# Mutating a minibinder against the FAS1 domain of DEHA2G15708g

The target was the FAS1 domain of the FAS1 domain-containing protein DEHA2G15708g from *Debaryomyces hansenii*.

Target sequence: QNLLQSILPQLQSITIFTGYIRDDPELAMKTADSKQSMIIIAPSDDSISSKLNNLKPWEFPNELTGNSDDDRIVSENLKNFLNGHVIVDFKDKFVTSNDEIIANLVNGKQVKIKQEGSDKFKISTGDKWIKVETVKQVDNGYIFVINDVL

Starting minibinder: QIDISGEAKHFALSSDGKYALFIFRDYDYVDILVYDRKTKDVKHFRLSYDDYVEELMELVKEYDLEFVPYDKVGDLIEEGKYLPRRYVLKAENQ

Predicted starting complex, target first:
């Protein structure tokens, strides 16, 4: 059985994001759940390093204070980051066309996805279209690797 | 009497409130505690980081657990770096 949990560690360009998923037990369980149908829009390690204005995913949107609350703030920031890149309970089927599928990220924001070829996808949050560099389809969903952060 | 090093980052409760689950990570290990709040019994699972998810899925089903949102965790969990019984002790001292 081929699941998101099995494929994620094989993708060497997203080791940072895969680690964040693994450190989140709820999301990690969903990636291992054969009844789940989800989409992971995974930012590449390079994009996490270069596209966040010199911030780490654990440093925003909530500012660190330098006190005992920082562990909670780090955890909340990482969860917010993850929730901005995951769609759960995805029921649609992609068909090669220029038509858009609209879905909601876990954080509530909308994302548009279109399939322009067998392995050719683009993703938009409204301002620009981002090319999907790598597509993996498994039994419980899709992984779309991007060289950007949503 | 549980001696777990590391920081518990995740907390779950059964729907009837009888059981609490805590997850701790220490480098190569994930420690999962299931605490019976009535009897004060603790079951302890020390699992590899690579394999913990499968056991966690089984425990969630067995104990009917639901994870607590982070904004509510502070009421039941004290922040610290190496407080192995911190979350368990807080649940016991109600």
């Amino acid at each position: 059985q081929n699941l998101l949990q099995s494929i994620l560690p094989q993708l060497q360009s997203i080791t940072i994001f895969t680690g964040y998923i693994r450190d989140d037990p709820e999301l990690a369980m969903k990636t291992a759940d054969s009844k789940q149908s989800m989409i992971i829009i995974a930012p590449s390690d390079d994009s996490i390093s270069s596209k966040l204005n010199n911030l780490k995913p654990w440093e925003f949107p909530n500012e660190l204070t330098g006190n005992s609350d920082d562990d909670r703030i780090v955890s909340e920031n990482l969860k917010n980051f993850l929730n901005g890149h995951v769609i759960v309970d995805f029921k649609d089927k992609f068909v090669t066309s220029n038509d858009e599928i609209i879905a909601n990220l876990v954080n509530g924001k909308q994302v548009k996805i279109k399939q322009e070829g067998s392995d050719k996808f683009k993703i938009s949050t409204g301002d620009k279209w981002i090319k999907v560099e790598t597509v993996k389809q498994v039994d419980n969903g899709y992984i779309f690797v991007i060289n950007d952060v949503l | 009497q549980i001696d777990i090093s590391g920081e518990a980052k995740h907390f779950a409760l059964s729907s009837d409130g009888k059981y609490a689950l805590f997850i701790f990570r220490d480098y190569d290990y994930v420690d999962i505690l299931v605490y019976d709040r009535k009897t004060k019994d603790v079951k302890h699972f020390r699992l590899s980081y690579d394999d913990y998810v499968e056991e966690l899925m089984e425990l969630v089903k067995e104990y009917d657990l639901e994870f607590v949102p982070y904004d509510k965790v502070g009421d039941l969990i004290e922040e610290g770096k190496y407080l192995p019984r911190r979350y368990v002790l807080k649940a016991e001292n109600q």

Every structure and ranking here is a prediction from a modelled interface, not a measurement.

## 1. Y70F

The Y70F variant ranked slightly better than the starting design and became the template. Tyr70, in the binder's second helix, had rested against target Ser75 and Glu76. Without its hydroxyl, the ring lay against target Arg72 and Ser75. The hydroxyl had made no hydrogen bond to the target, so there was probably little to lose by removing it.

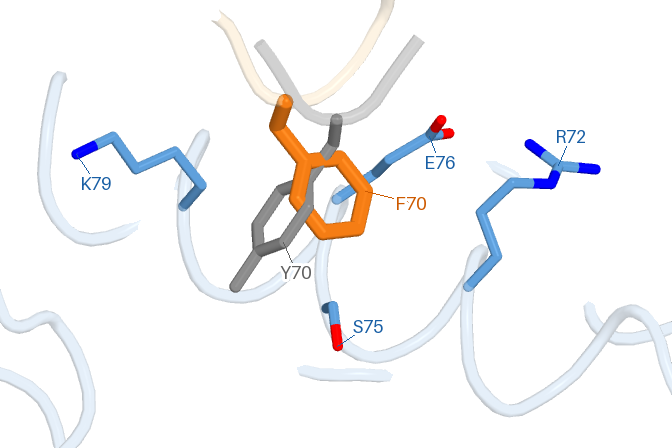
Y70F beside target Arg72, Ser75, Glu76 and Lys79, with the old side chain gray, the new one orange and target residues blue. Each close-up shows one of several predicted models, with close polar atoms joined by dashes; the discussion ignores those that don't recur across predictions.

## 2. Y52N+L56M+F70N

Y52N+L56M+F70N ranked far worse than the template. In the binder's first helix, Tyr52 had hydrogen-bonded to the backbone of target Arg22 and touched Pro25, while Leu56 covered target Pro25 and Met29. The variant could not be placed reliably on the target. Trading two aromatic rings for small amides plausibly removed needed packing, but no single mutation could be blamed.

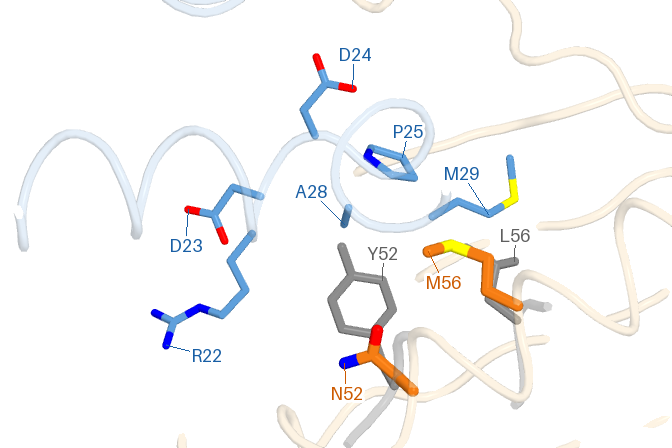
L56M and Y52N near target Arg22, Pro25, Ala28 and Met29.

## 3. F67Q

With F67Q alone, the design ranked far worse. Phe67, on the binder's fifth strand, had pressed against target Glu26 and Met29, and with glutamine there was no dependable binding mode. A flexible polar amide is probably a poor substitute for a flat hydrophobic ring beside methionine.

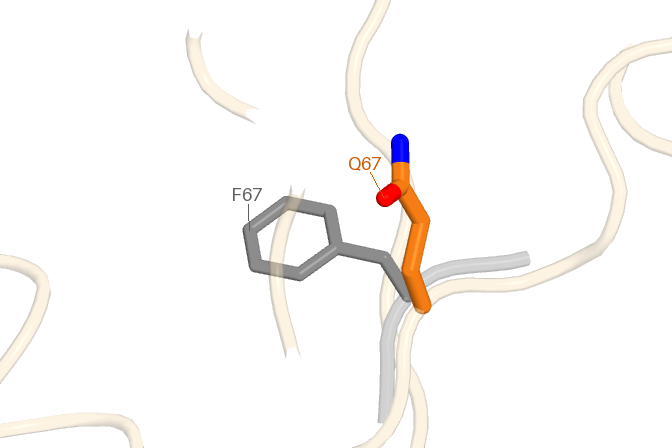
F67Q with the old binder laid onto the new pose and no target residue close enough to draw.

## 4. Y27D+L56V+F70P

The combination Y27D+L56V+F70P ranked far worse. Its position on the target was uncertain, leaving only the old contacts to interpret. Binder Tyr27, in a loop, had no consistent partner. Valine would shorten the reach of binder position 56 toward target Pro25 and Met29, and proline could distort the binder's second helix, but these effects were not separated.

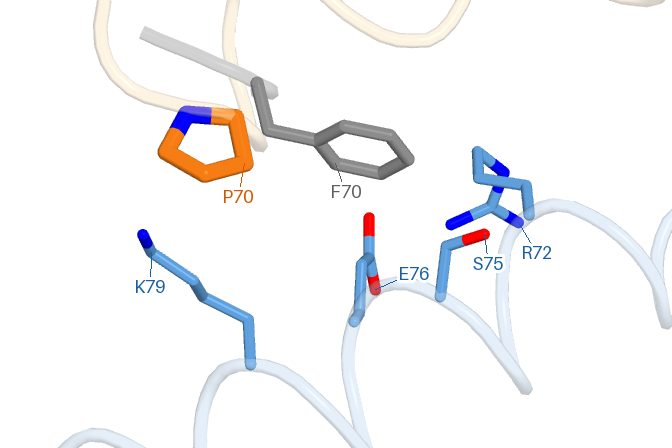
F70P near target Arg72, Ser75, Glu76 and Lys79.

## 5. V53S

V53S ranked worse. Val53, in the binder's first helix, had spanned target Ala28 and Met29, whereas serine reached only Ala28. Binder Met57 also left target Ala32, and hydrogen bonds to target Arg22 and Asp23 disappeared. New interactions, including a salt bridge from binder Lys61 to target Asp33, did not compensate, suggesting that this patch needs nonpolar cover.

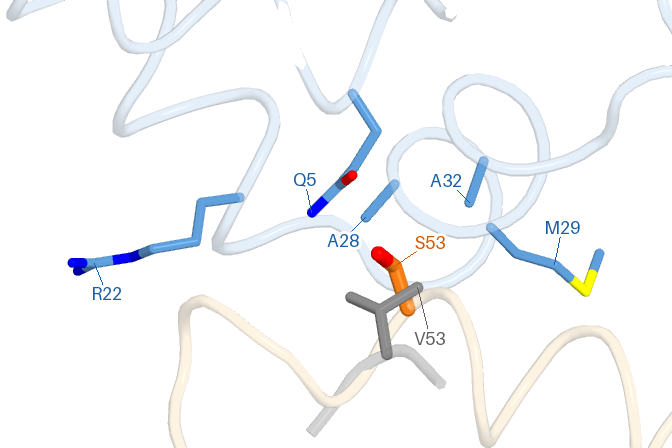
V53S with target Ala28, Met29 and Ala32 among the surrounding residues.

## 6. R25F+L56V+L89R

This variant, R25F+L56V+L89R, ranked worse. On the binder's second strand, Arg25 had formed a salt bridge with target Asp23, while phenylalanine simply lay against target Asp23 and Pro25. Binder Val56 kept target Met29 but lost Pro25, and binder Arg89 found no regular partner. The binder loop at positions 49 and 50 also lost its hydrogen bonds to the target. Any of these losses could have contributed.

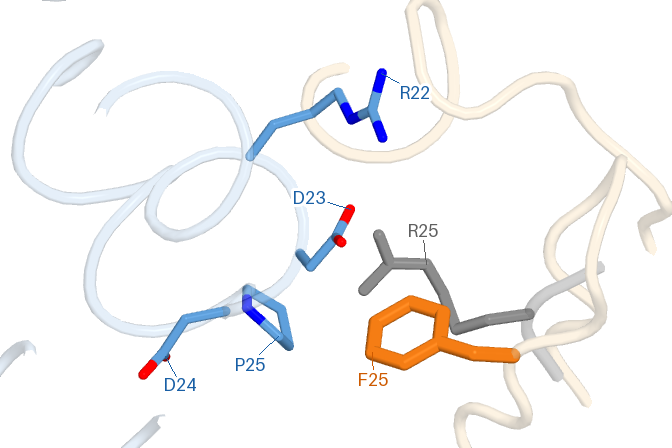
R25F beside target Arg22, Asp23, Asp24 and Pro25.

## 7. F70E

F70E left the ranking about the same, and the template kept Phe70. Glutamate gave up the ring's contacts with target Arg72 and Ser75 and sat near the similarly charged target Asp24. The binder's salt bridge to Asp23 and two loop hydrogen bonds to the target went too. These changes looked unfavorable and did not explain the outcome, though evidently position 70 could do without a ring.

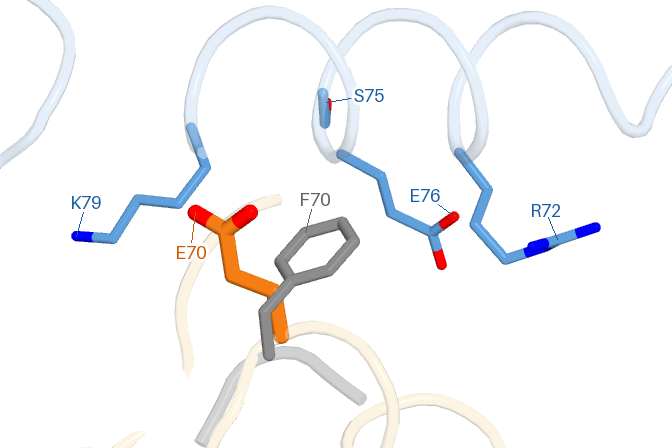
F70E shown with target Arg72, Ser75, Glu76 and Lys79.

## 8. H10Y

H10Y ranked about level with the template and was not kept. His10, on the binder's first strand, had touched target Pro25. Tyrosine preserved that contact and added packing and a hydrogen bond with target Asp24. Elsewhere, binder Asp50 gained a salt bridge to target Arg22, but binder Arg25 and Tyr49 lost their bonds to target Asp23. Gains and losses may have cancelled.

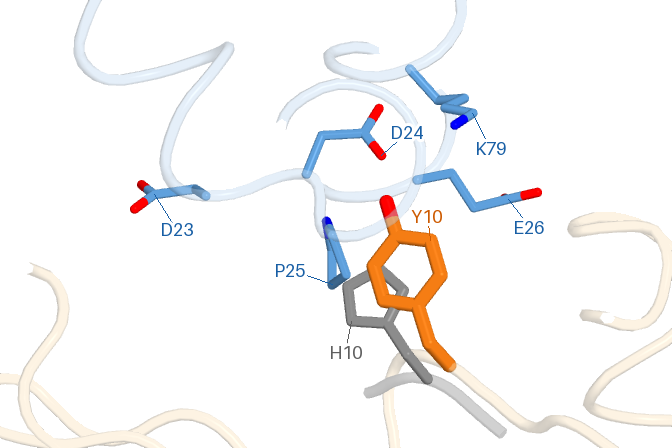
H10Y near target Asp23, Asp24, Pro25 and Glu26.

## 9. Y52V

The single mutation Y52V ranked far worse. No credible docking arrangement remained. Valine cannot supply the tyrosine's hydrogen bond to the backbone of target Arg22, offers less surface to target Pro25 and is less suited to a helix. Whichever mattered most, the modelled interface depended on binder Tyr52, whose loss might also have been enough to explain variant 2.

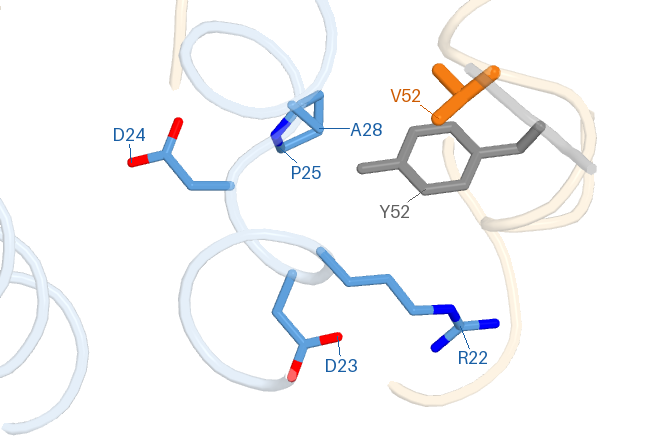
Y52V near target Arg22, Pro25 and Ala28.

## 10. Y49K+V53D+L56M

Together, Y49K+V53D+L56M ranked far worse. The complex was too uncertain for new contacts to be read. Binder Tyr49 had leaned on target Arg22 and hydrogen-bonded to Asp23, so lysine would bring a positive charge near that arginine. Aspartate at binder position 53 would face the nonpolar target Ala28 and Met29. Both were plausible penalties, although neither was isolated.

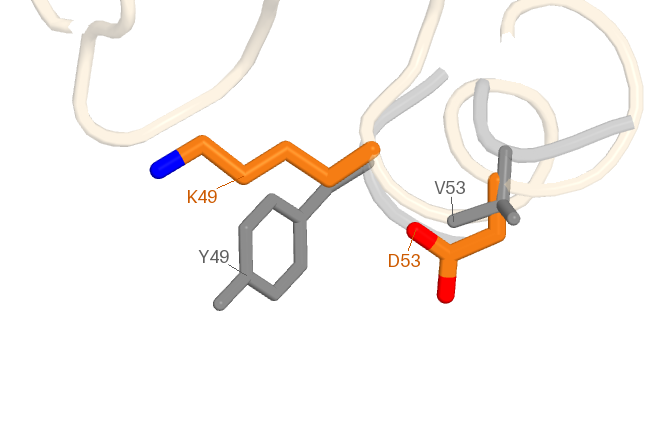
V53D and Y49K with the old binder superimposed on the new pose and no target residue within drawing range.

## 11. R25M+D31Q+Y49W

R25M+D31Q+Y49W ranked better and was adopted as the template. Binder Met25 exchanged the salt bridge with target Asp23 for contact with Pro25. Binder Trp49 stayed against target Arg22 without the tyrosine's hydrogen bond to Asp23, while Gln31, on the binder's third strand, had no lasting contact. Nonpolar packing may have been worth more here than the polar bonds it replaced, but the gain belonged to the three mutations together.

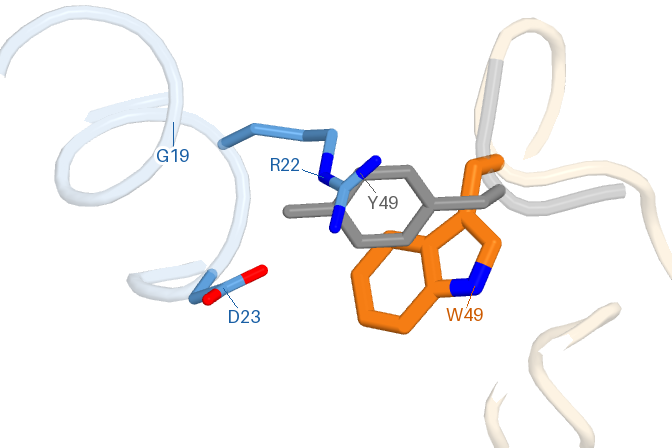
Y49W beside target Gly19, Arg22 and Asp23.

## 12. M25I+M57R+F70P

Adding M25I+M57R+F70P made the design rank far worse. Binder Ile25 touched target Asp23 instead of Pro25, and binder Pro70 only grazed target Arg72 where phenylalanine had met Ser75. In the binder's first helix, Arg57 retained methionine's contacts with target Met29 and Ala32 and formed a salt bridge with Asp33. That bridge did not rescue the combination, which may have suffered from lost packing or a strained second helix.

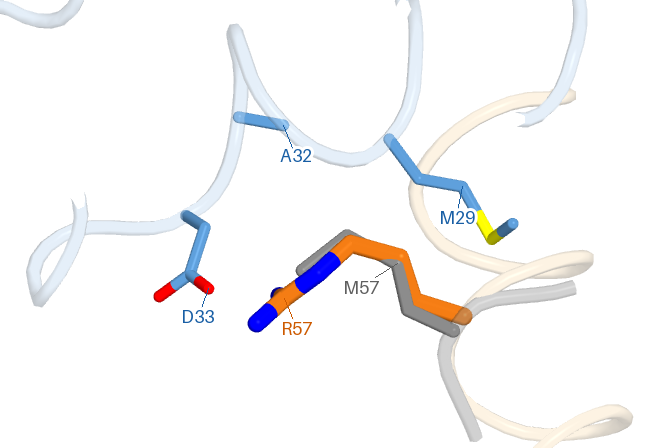
M57R beside target Met29, Ala32 and Asp33.

## 13. M25V

On its own, M25V ranked worse. Binder Met25 had reached target Pro25, but valine made no persistent contact, and a new salt bridge from binder Asp71 to target Arg72 did not make up the difference. The branched side chain was probably too short to span the gap from the strand.

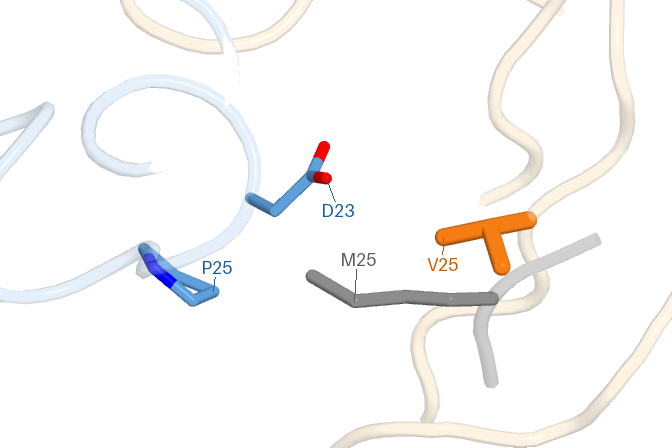
M25V near target Asp23 and Pro25.

## 14. E66K+V73A+Y82W

The ranking was essentially unchanged by E66K+V73A+Y82W, so the template stood. These positions, in the binder's fifth strand, second helix and a loop respectively, had no stable target contact before or after. Binder Asp50 gained a salt bridge to target Arg22, as in variant 8, again without a net benefit.

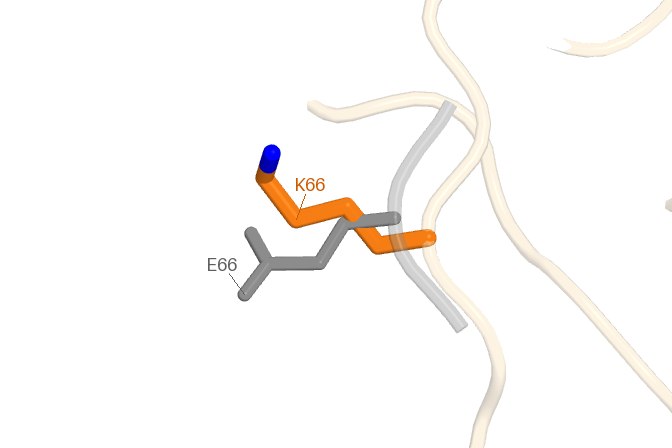
E66K, with no target residue near enough to be shown.

## 15. W49Y

The reversion W49Y ranked slightly worse. Tryptophan had lain against target Arg22, whereas tyrosine made a backbone hydrogen bond to it, and binder Asp50 added a salt bridge to the same arginine. This isolated a small advantage for Trp49, perhaps because the broad indole ring covers an arginine side chain well.

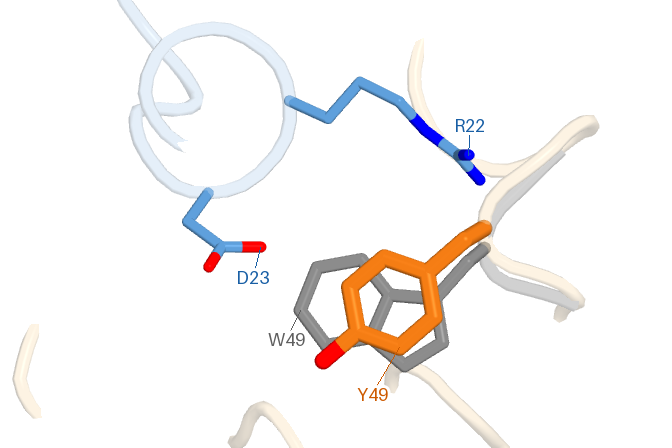
W49Y beside target Arg22 and Asp23.

## 16. I2V+E7N+S15K

I2V+E7N+S15K ranked slightly better and was carried forward as the template. All three mutations lay in binder loops, and none of the new residues consistently touched the target. Binder Glu7, however, had been close to target Asp71. Neutral asparagine removed that pairing of negative charges, a reasonable explanation that was not tested separately.

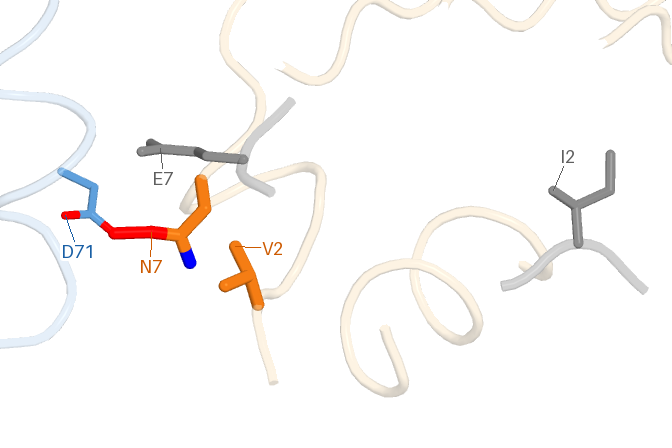
E7N and I2V with target Asp71, the old binder laid onto the new pose.

## 17. N7G+K9H+F67R

With N7G+K9H+F67R, the design ranked far worse. It had no trustworthy placement on the target. In the template, binder Asn7 had no regular contact and Lys9 only brushed target Ser75, but binder Phe67 covered target Pro25, Glu26 and Met29. Given the result of F67Q, losing that ring was the likeliest cause, though the other mutations may have contributed.

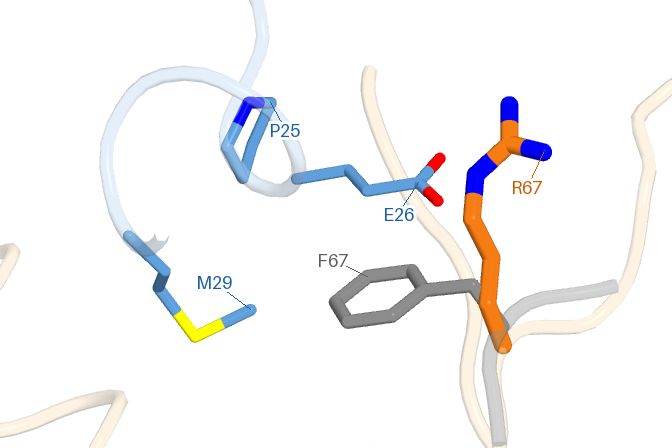
F67R near target Pro25, Glu26 and Met29.

## 18. M25F+W49Y+Y82I

The M25F+W49Y+Y82I variant ranked worse. Binder Phe25 met target Asp23 and Pro25, as methionine did in this template, while binder Tyr49 kept target Arg22 but lost the tryptophan's contact with Asp23. Binder position 82 remained without a partner, and binder Glu54 lost its hydrogen bond to target Gln5. W49Y had already carried a slight cost, but the contacts did not clearly assign the rest.

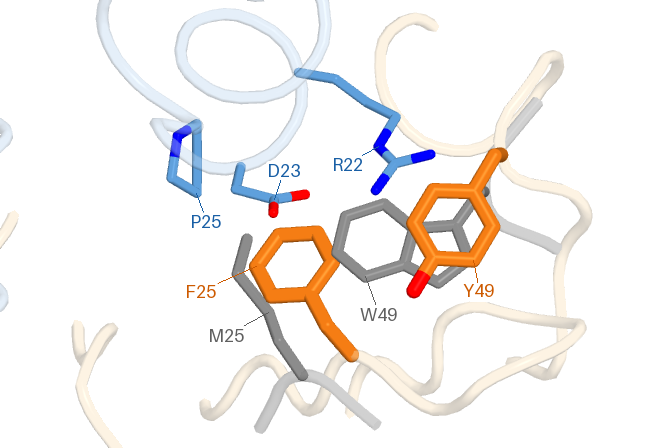
M25F and W49Y beside target Arg22, Asp23 and Pro25.

## The resulting design

Variant 16 was the best overall. It carried I2V+E7N+S15K+R25M+D31Q+Y49W+Y70F, ranked far better than the start and had a confidently predicted interface.

Final sequence: QVDISGNAKHFALSKDGKYALFIFMDYDYVQILVYDRKTKDVKHFRLSWDDYVEELMELVKEYDLEFVPFDKVGDLIEEGKYLPRRYVLKAENQ

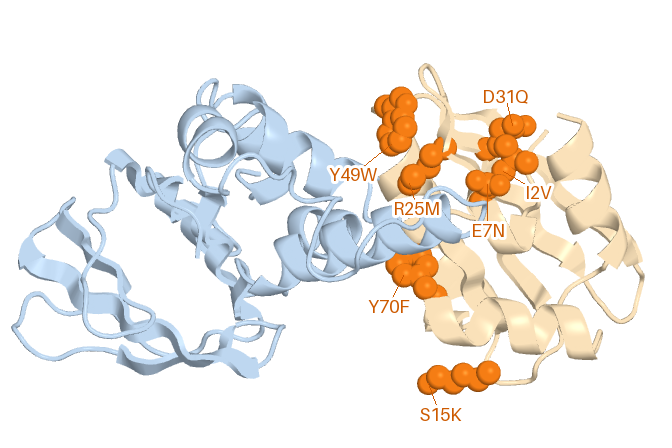
The whole final complex, with the target pale blue, the binder pale orange and side chains that differ from the start as orange spheres.

## What this target wants from a binder

The predictions favored hydrophobic cover over target Pro25, Ala28, Met29 and Ala32. The binder's first helix supplied Val53, Leu56, Met57 and Val60, and its strands added His10, Ile23, Met25 and Phe67. Single mutations made the strongest case for two binder aromatics: Phe67 over target Pro25, Glu26 and Met29, and Tyr52 with its hydrogen bond to the backbone of target Arg22. They also supported a nonpolar residue at binder position 53, the reach of methionine at 25 and, slightly, tryptophan over tyrosine at 49.

Around that core, binder His10 hydrogen-bonded to the backbone of target Asp23, and binder Glu54 to target Gln5. Binder position 10 tolerated tyrosine, while position 70 slightly preferred phenylalanine to tyrosine and also accepted glutamate.

The predictions argued against shrinking the core side chains or making them polar, and new salt bridges did not reliably improve the ranking. Proline at binder position 70, replacements for binder Leu56 and an acidic residue near target Asp71 also looked worth avoiding, although that evidence came only from combined mutations.